# Antibody Fv design against a BPSL0761 family protein

The site on this BPSL0761 family protein from Burkholderiaceae posed a problem of mixed chemistry. Its helices and loops presented leucine, methionine and proline among many glutamates and arginines, so a binder had to cover nonpolar surface without leaving the neighbouring charges buried and unpaired.

Target sequence: MTTPTERATAVLKTHDFLEMLSRSQDNSVPREIALQAETLLRHYPSELEIELTSRAFPTCWQMPVRRDGS

Starting Fv: VH: QVQLQQSGPRLVRPSQTLSLTCAISGDSINSRDYVWSWIRQSPSRGLEWLGRTLPFFGGINDYAVSVKSRITVNPDTSRNQFTLQLNSVTPEDTALYYCARHDHRYSRDSKNFDYWGQGTLVTVSS VL: QSALTQPASVSGSPGQSITISCTGTSSDVGYYKSVSWYQQHPDKAPKVLLYEVSKRPSGVSSRFSGSKSGNTASLTISGLQAEDQADYHCSSYVVNKGYVFGGGTKLTVL

Co-folded model of the target and the binder:
């Protein structure tokens, strides 16, 4: 079962994943994928927006104490 | 061009209320991208964030624990400005006060306090 | 300790590289992605140099670079110039506490 902290962490880490895809400069990531990642990132929620959401709906969202999840 | 113009009294007596205004031009205070803060600077404490207002997000205000019992930050969207009120001041509240904008978006260059007012030195003394 | 720790002062000669540290004191501080650096000349407001640890705003020289290792963020200034003499502040956002600043570092160019 996904905890509120696991849910928020997944959204935060997905930003890092999309950023990695959008910045790939070798041919390991198809250009179409990198462009799609850049487009998604343009509108991706900020950490502040997720934090505010967690105040409004804490049963679904809680901010992690450690941002990198390691 | 975004500008933050500060105004307010520069001398306040102990136990009174410190009141400052920050008028914004070139941008809307009700922008989704930005958070508006008051920050002060003194030799003994350096830079110290006091509080912020988030008018777009339903008027949420957050305050630093150190001043939470004495501070109010009020947005005025119709005048495109926001105010600081700090009650019951002491000489330890003597500082250079700034208003500042914070860009909170991942995908923007400006995820920090990117625009500052000119600063207002407020002296609290008898 | 719940604030960011910076050395009170550093110095260097023109052309050298110097590094200013900014250390968080607790696992509750989210400084690894949110760390920003500000330069402040006398009688002026702080100006952002770096955000998100290492990203430079438009118009900031590539001589300024940032990194992070563990709980410490670092600002490095290469090719030190007289105009770099200023105060330098790190900052971070701490969930449920707000923005925090380091105590500031005075850089002297000898």

Binder residues carry the prefix H: (heavy chain) or L: (light chain), target residues have none, and numbering is sequential along each chain. All structures, and every verdict on whether a mutation strengthened, weakened or maintained binding, came from computation rather than experiment. Each variant was made from and compared with the template, the best design up to that point.

In the starting model, H:Leu54, H:Phe57 and H:His104 together covered Leu48, Glu49 and Leu52, while CDR-L3 met Glu51 and Met63. Salt bridges joined H:Arg32 to Glu49, H:Asp62 to Arg55, L:Lys33 to Asp16 and L:Lys55 to Glu19.

1. L:Asn96Tyr gave higher predicted affinity and became the template. In CDR-L3, the asparagine had only grazed Glu51. The tyrosine lay against Glu51, Arg55 and Met63, hydrogen-bonded to Ser54 and the Met63 backbone, and bonded to Glu51 through its own backbone. A broad ring with a polar tip probably suited this mixture of aliphatic surface and hydrogen-bonding groups.

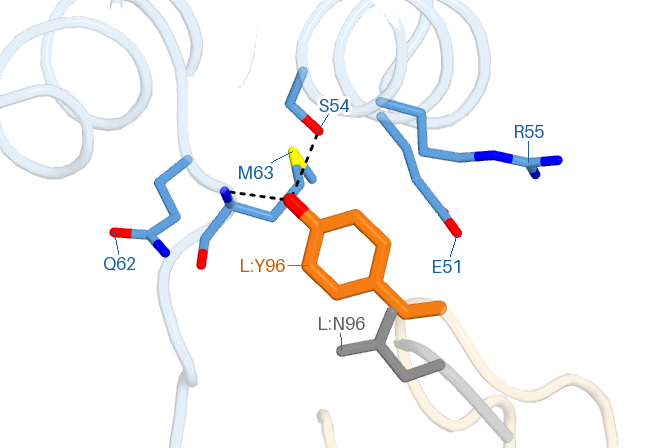
L:Asn96Tyr, with the old side chain in gray, the new in orange, and target residues Glu51, Ser54, Arg55, Gln62 and Met63 in blue. The close-ups each come from a single predicted structure, whose polar contacts are dashed; the text goes by what most predictions agree on, which may be fewer bonds.

2. H:Ser31Asn left predicted affinity about the same and was not kept. Neither small polar residue engaged the target persistently from this CDR-H1 position.

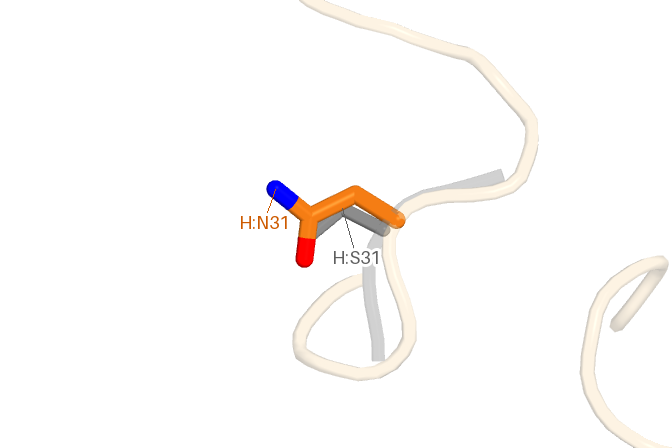
H:Ser31Asn, with no target residue near enough to be drawn.

3. With L:Gly30Ile + L:Tyr96Leu, predicted affinity was lower. L:Leu96 retained the backbone hydrogen bond to Glu51 but none of the tyrosine's other interactions, while L:30 in CDR-L1 had no lasting contact in either form. The pose shifted, bringing L:Tyr32 and L:Lys33 onto Asp16, placing H:Arg108 near the like-charged Arg23, and parting L:Tyr31 from Arg66. Loss of the tyrosine was a plausible cause, although replacing a flexible glycine may also have mattered.

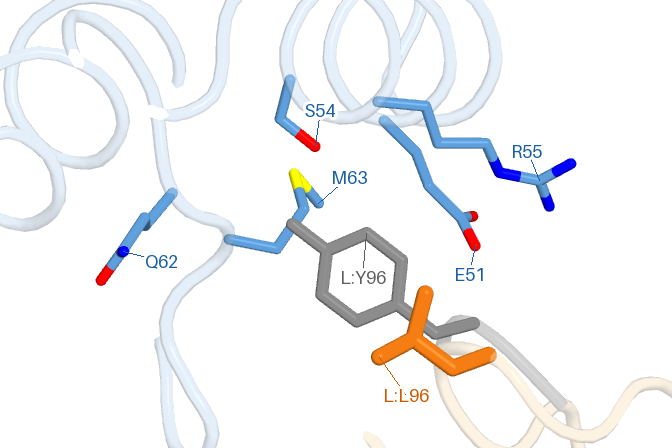
L:Tyr96Leu beside Glu51, Ser54, Arg55, Gln62 and Met63.

4. H:Leu54Ile + H:Arg108Ser made no appreciable difference to predicted affinity, and the template stood. In CDR-H2, the isoleucine kept the leucine's contact with Leu52 but not with Leu48, and H:108 in CDR-H3 remained unengaged. Elsewhere, the H:Arg32 salt bridge to Glu49 disappeared and L:Tyr96 reached Val65. These changes were presumably minor or offsetting.

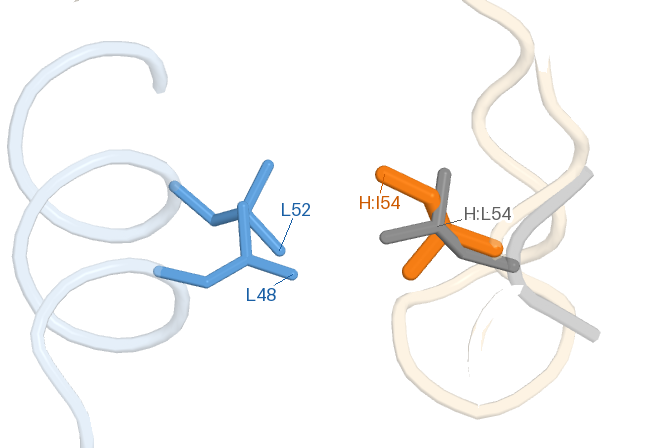
H:Leu54Ile with Leu48 and Leu52.

5. For H:His104Tyr + L:Tyr96Leu, predicted affinity was far lower. H:His104 in CDR-H3 had hydrogen-bonded to Ser46 and rested on Leu48 and Glu49, so both mutations replaced well-connected residues. The variant could not be placed reliably on the target, leaving its contacts unknown. Comparison with variant 3 suggested that the larger ring at H:104 added to the damage, but it was never tested alone.

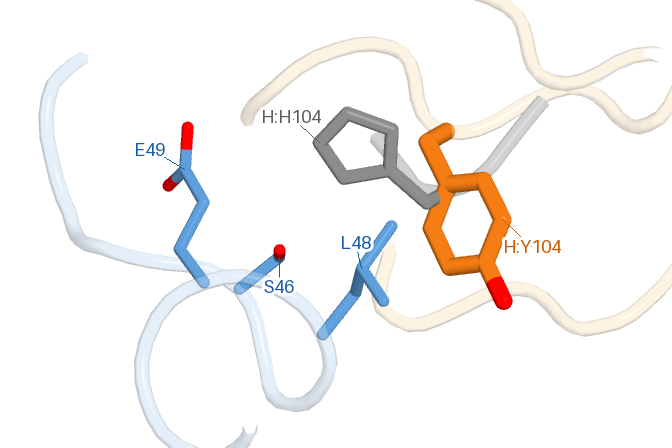
H:His104Tyr with Ser46, Leu48 and Glu49.

6. L:Lys55Arg roughly matched the template in predicted affinity and was not adopted. In the template, this CDR-L2 lysine no longer held a steady contact. Arginine formed a salt bridge with Glu19 but also approached Arg23, so attraction and repulsion may have cancelled.

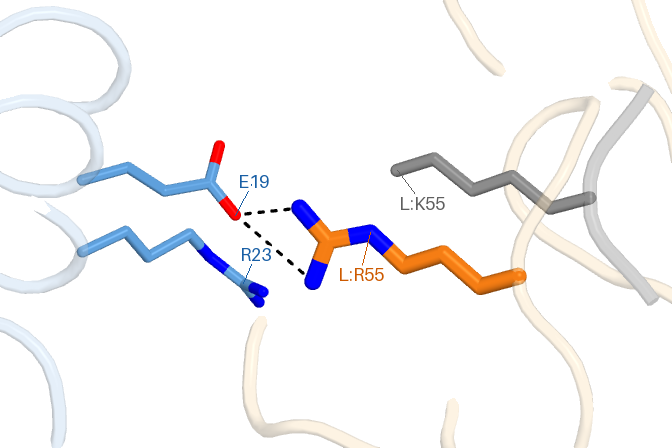
L:Lys55Arg near Glu19 and Arg23.

7. H:Arg52Gln + L:Ser26Arg resulted in much lower predicted affinity. H:Arg52 in CDR-H2 had sat near the like-charged Arg55, and L:Ser26 in CDR-L1 had brushed Arg67; neither replacement found a stable partner. The Fv moved, losing the H:Arg32 bridge to Glu49 and the packing of L:Tyr31 against Arg66. Any relief of repulsion was apparently outweighed, perhaps by the new positive charge near an arginine-bearing target loop.

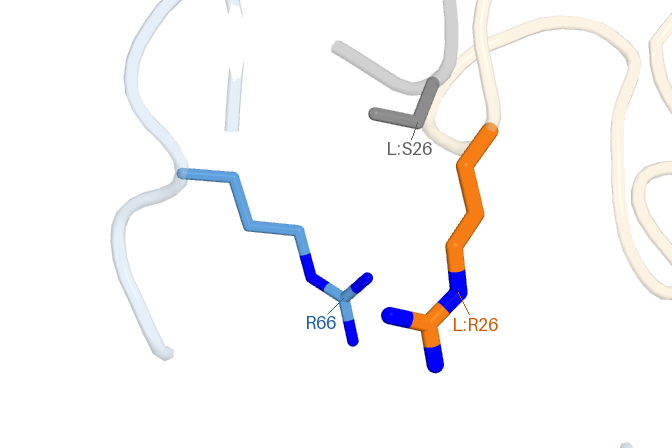
L:Ser26Arg near Arg66, with the old binder superimposed on the new pose.

8. After L:Ser26Val, predicted affinity was essentially unchanged, and serine was retained. Valine replaced the glancing contact with Arg67 by packing along Arg66, Arg67 and Asp68. A small nonpolar group probably gained little against so highly charged a stretch.

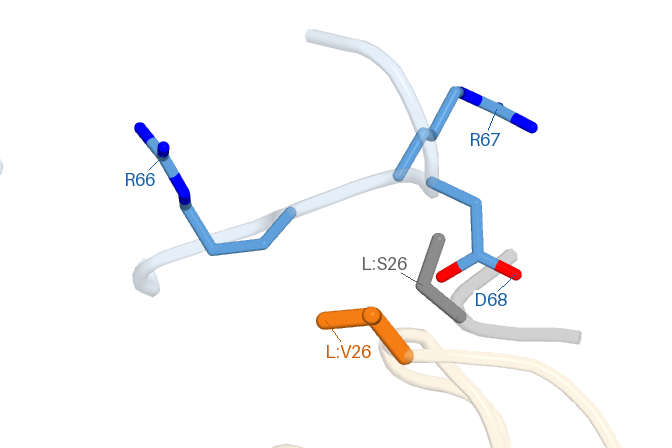
L:Ser26Val with Arg66, Arg67 and Asp68, the old binder overlaid on the new pose.

9. Predicted affinity for H:Leu54His + L:Tyr31Ser was lower. The histidine touched Leu52 but not Leu48. In CDR-L1, the tyrosine's packing against Pro64 and Arg66 gave way to a hydrogen bond between the L:Ser31 and Asp68 backbones. In the altered pose, H:Arg52 paired with Glu51 while H:Asp109 came close to the like-charged Glu47. Both mutations reduced nonpolar surface, and either could have contributed.

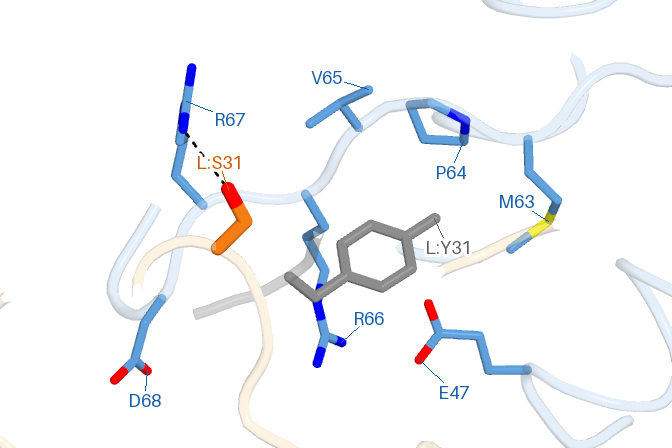
L:Tyr31Ser with Glu47 and the segment from Met63 to Asp68.

10. H:Arg108Asn had little effect on predicted affinity and was set aside. The arginine had lacked a regular partner, and the asparagine merely skimmed Arg23. L:Tyr96 again reached Val65 without evident benefit.

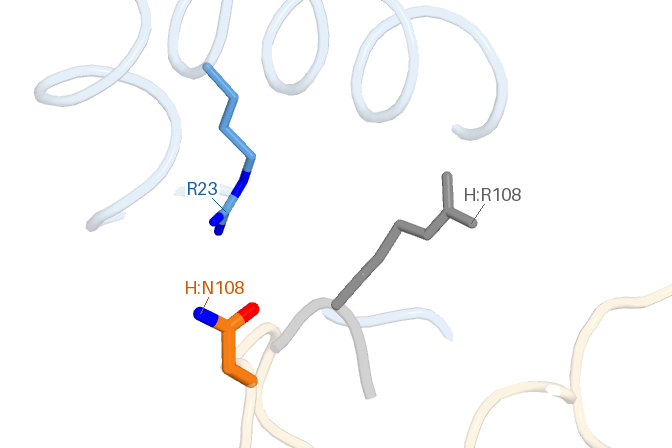
H:Arg108Asn near Arg23, with the old binder superimposed on the new pose.

11. H:Ile60Val + L:Tyr32Arg lowered predicted affinity. Both residues at H:60 in CDR-H2 made only marginal contact with Leu52 and Arg55, and neither residue at L:32 in CDR-L1 held the target steadily. Contacts at the mutated positions therefore did not explain the result, although the neighbouring L:Tyr31 lost its packing against Arg66.

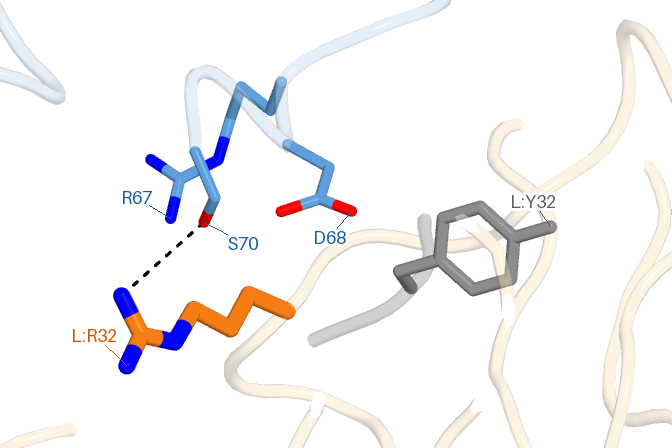
L:Tyr32Arg with Arg67, Asp68 and Ser70.

12. With H:Arg105Ser, predicted affinity stayed about level, so the template was kept. This CDR-H3 arginine had lightly touched Arg42, Ser46 and Glu49. Serine gave up those contacts, which were probably worth little, and H:Lys111 settled against Glu47.

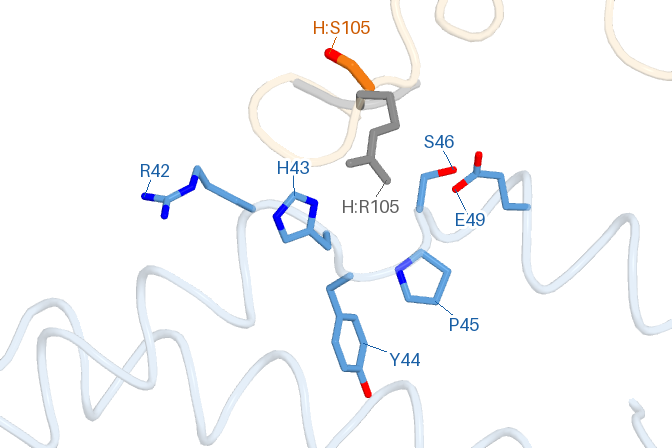
H:Arg105Ser with Arg42 to Ser46 and Glu49.

13. H:Leu54Trp + H:Phe57Arg sent predicted affinity sharply lower. The tryptophan spanned Leu48, Glu49 and Leu52, and H:Ile60 also met Leu52. However, the arginine abandoned the phenylalanine's contacts with Glu49 and Leu52, and L:Tyr96 came away from Arg55. A charged side chain may have been a poor cover for the leucine patch, or the bulky tryptophan may have crowded CDR-H2.

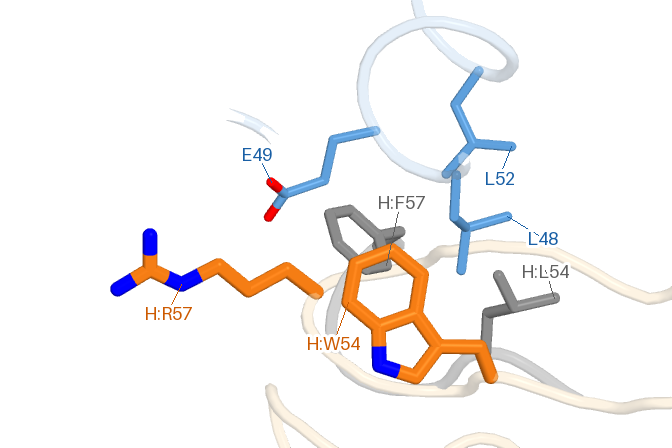
H:Leu54Trp + H:Phe57Arg with Leu48, Glu49 and Leu52.

14. H:Arg108Ser + L:Tyr32Arg yielded similar predicted affinity and was not carried forward. H:108 stayed unengaged, but here L:Arg32 lay against Leu12 and Glu47 and formed salt bridges with Asp16 and Glu47, where the tyrosine had made no steady contact. L:Ser27 also hydrogen-bonded to the Arg66 backbone. The cost of desolvating the charges may have absorbed the gain, and the absence of these bridges in variant 11 suggested that they depended on context.

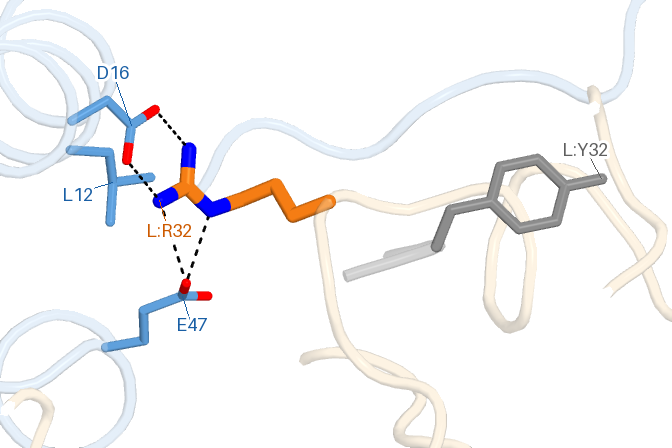
L:Tyr32Arg with Leu12, Asp16 and Glu47, the old binder overlaid on the new pose.

15. For H:Arg32Gln + H:Leu54Ile, predicted affinity was higher, and both mutations entered the template. The glutamine in CDR-H1 gave up the salt bridge to Glu49, the isoleucine kept Leu52 but not Leu48, and H:Phe57 left Glu49. Meanwhile, the backbones of H:Arg108 and Glu47 formed a hydrogen bond, so a better-seated CDR-H3 may have outweighed the losses. Variant 4 had shared the isoleucine and lost the same bridge without benefit, but it had also replaced H:Arg108, so neither mutation could be credited alone.

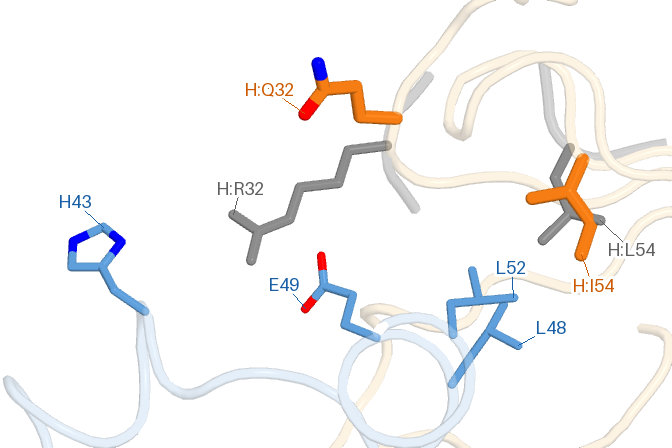
H:Arg32Gln + H:Leu54Ile with His43, Leu48, Glu49 and Leu52.

The best design overall was variant 15, carrying H:Arg32Gln + H:Leu54Ile + L:Asn96Tyr. Its predicted affinity was higher than that of the starting Fv, and its interface was modelled with moderate confidence.

Final Fv: VH: QVQLQQSGPRLVRPSQTLSLTCAISGDSINSQDYVWSWIRQSPSRGLEWLGRTIPFFGGINDYAVSVKSRITVNPDTSRNQFTLQLNSVTPEDTALYYCARHDHRYSRDSKNFDYWGQGTLVTVSS VL: QSALTQPASVSGSPGQSITISCTGTSSDVGYYKSVSWYQQHPDKAPKVLLYEVSKRPSGVSSRFSGSKSGNTASLTISGLQAEDQADYHCSSYVVYKGYVFGGGTKLTVL

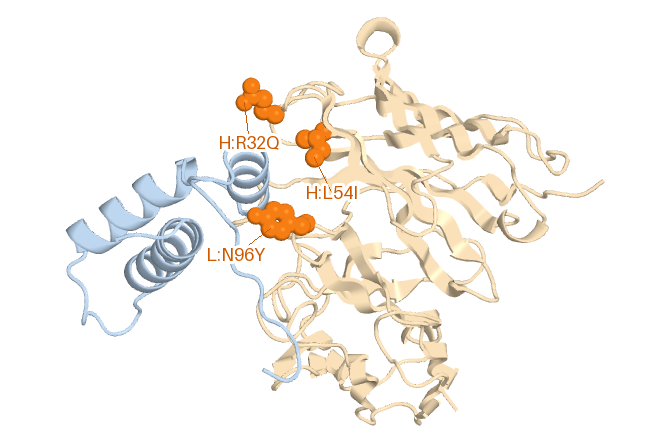
The final complex, with the target in pale blue, the binder in pale orange, and side chains that differ from the start as orange spheres.

The predictions most clearly favored tyrosine at L:96, combining packing and hydrogen bonds around Glu51, Ser54, Arg55 and Met63, alongside L:Tyr93 and L:Val95. On the weaker evidence of paired mutations, they favored an aliphatic residue at H:54 and phenylalanine at H:57 over Leu52, histidine at H:104 against Ser46, and neutral glutamine at H:32. They also favored keeping the ring of L:Tyr31 on Pro64 and Arg66, since every variant that lost its Arg66 contact had lower predicted affinity. In the final model, H:Arg105 paired with Glu49 and H:Arg108 with Asp16 and Glu47, although both arginines had been replaceable in the earlier template.

Extra peripheral salt bridges or packing brought no predicted gain. The changes to avoid, each tested only within a pair, were smaller side chains at L:31 or L:96, tyrosine at H:104, arginine at H:57 or L:26, and glutamine at H:52.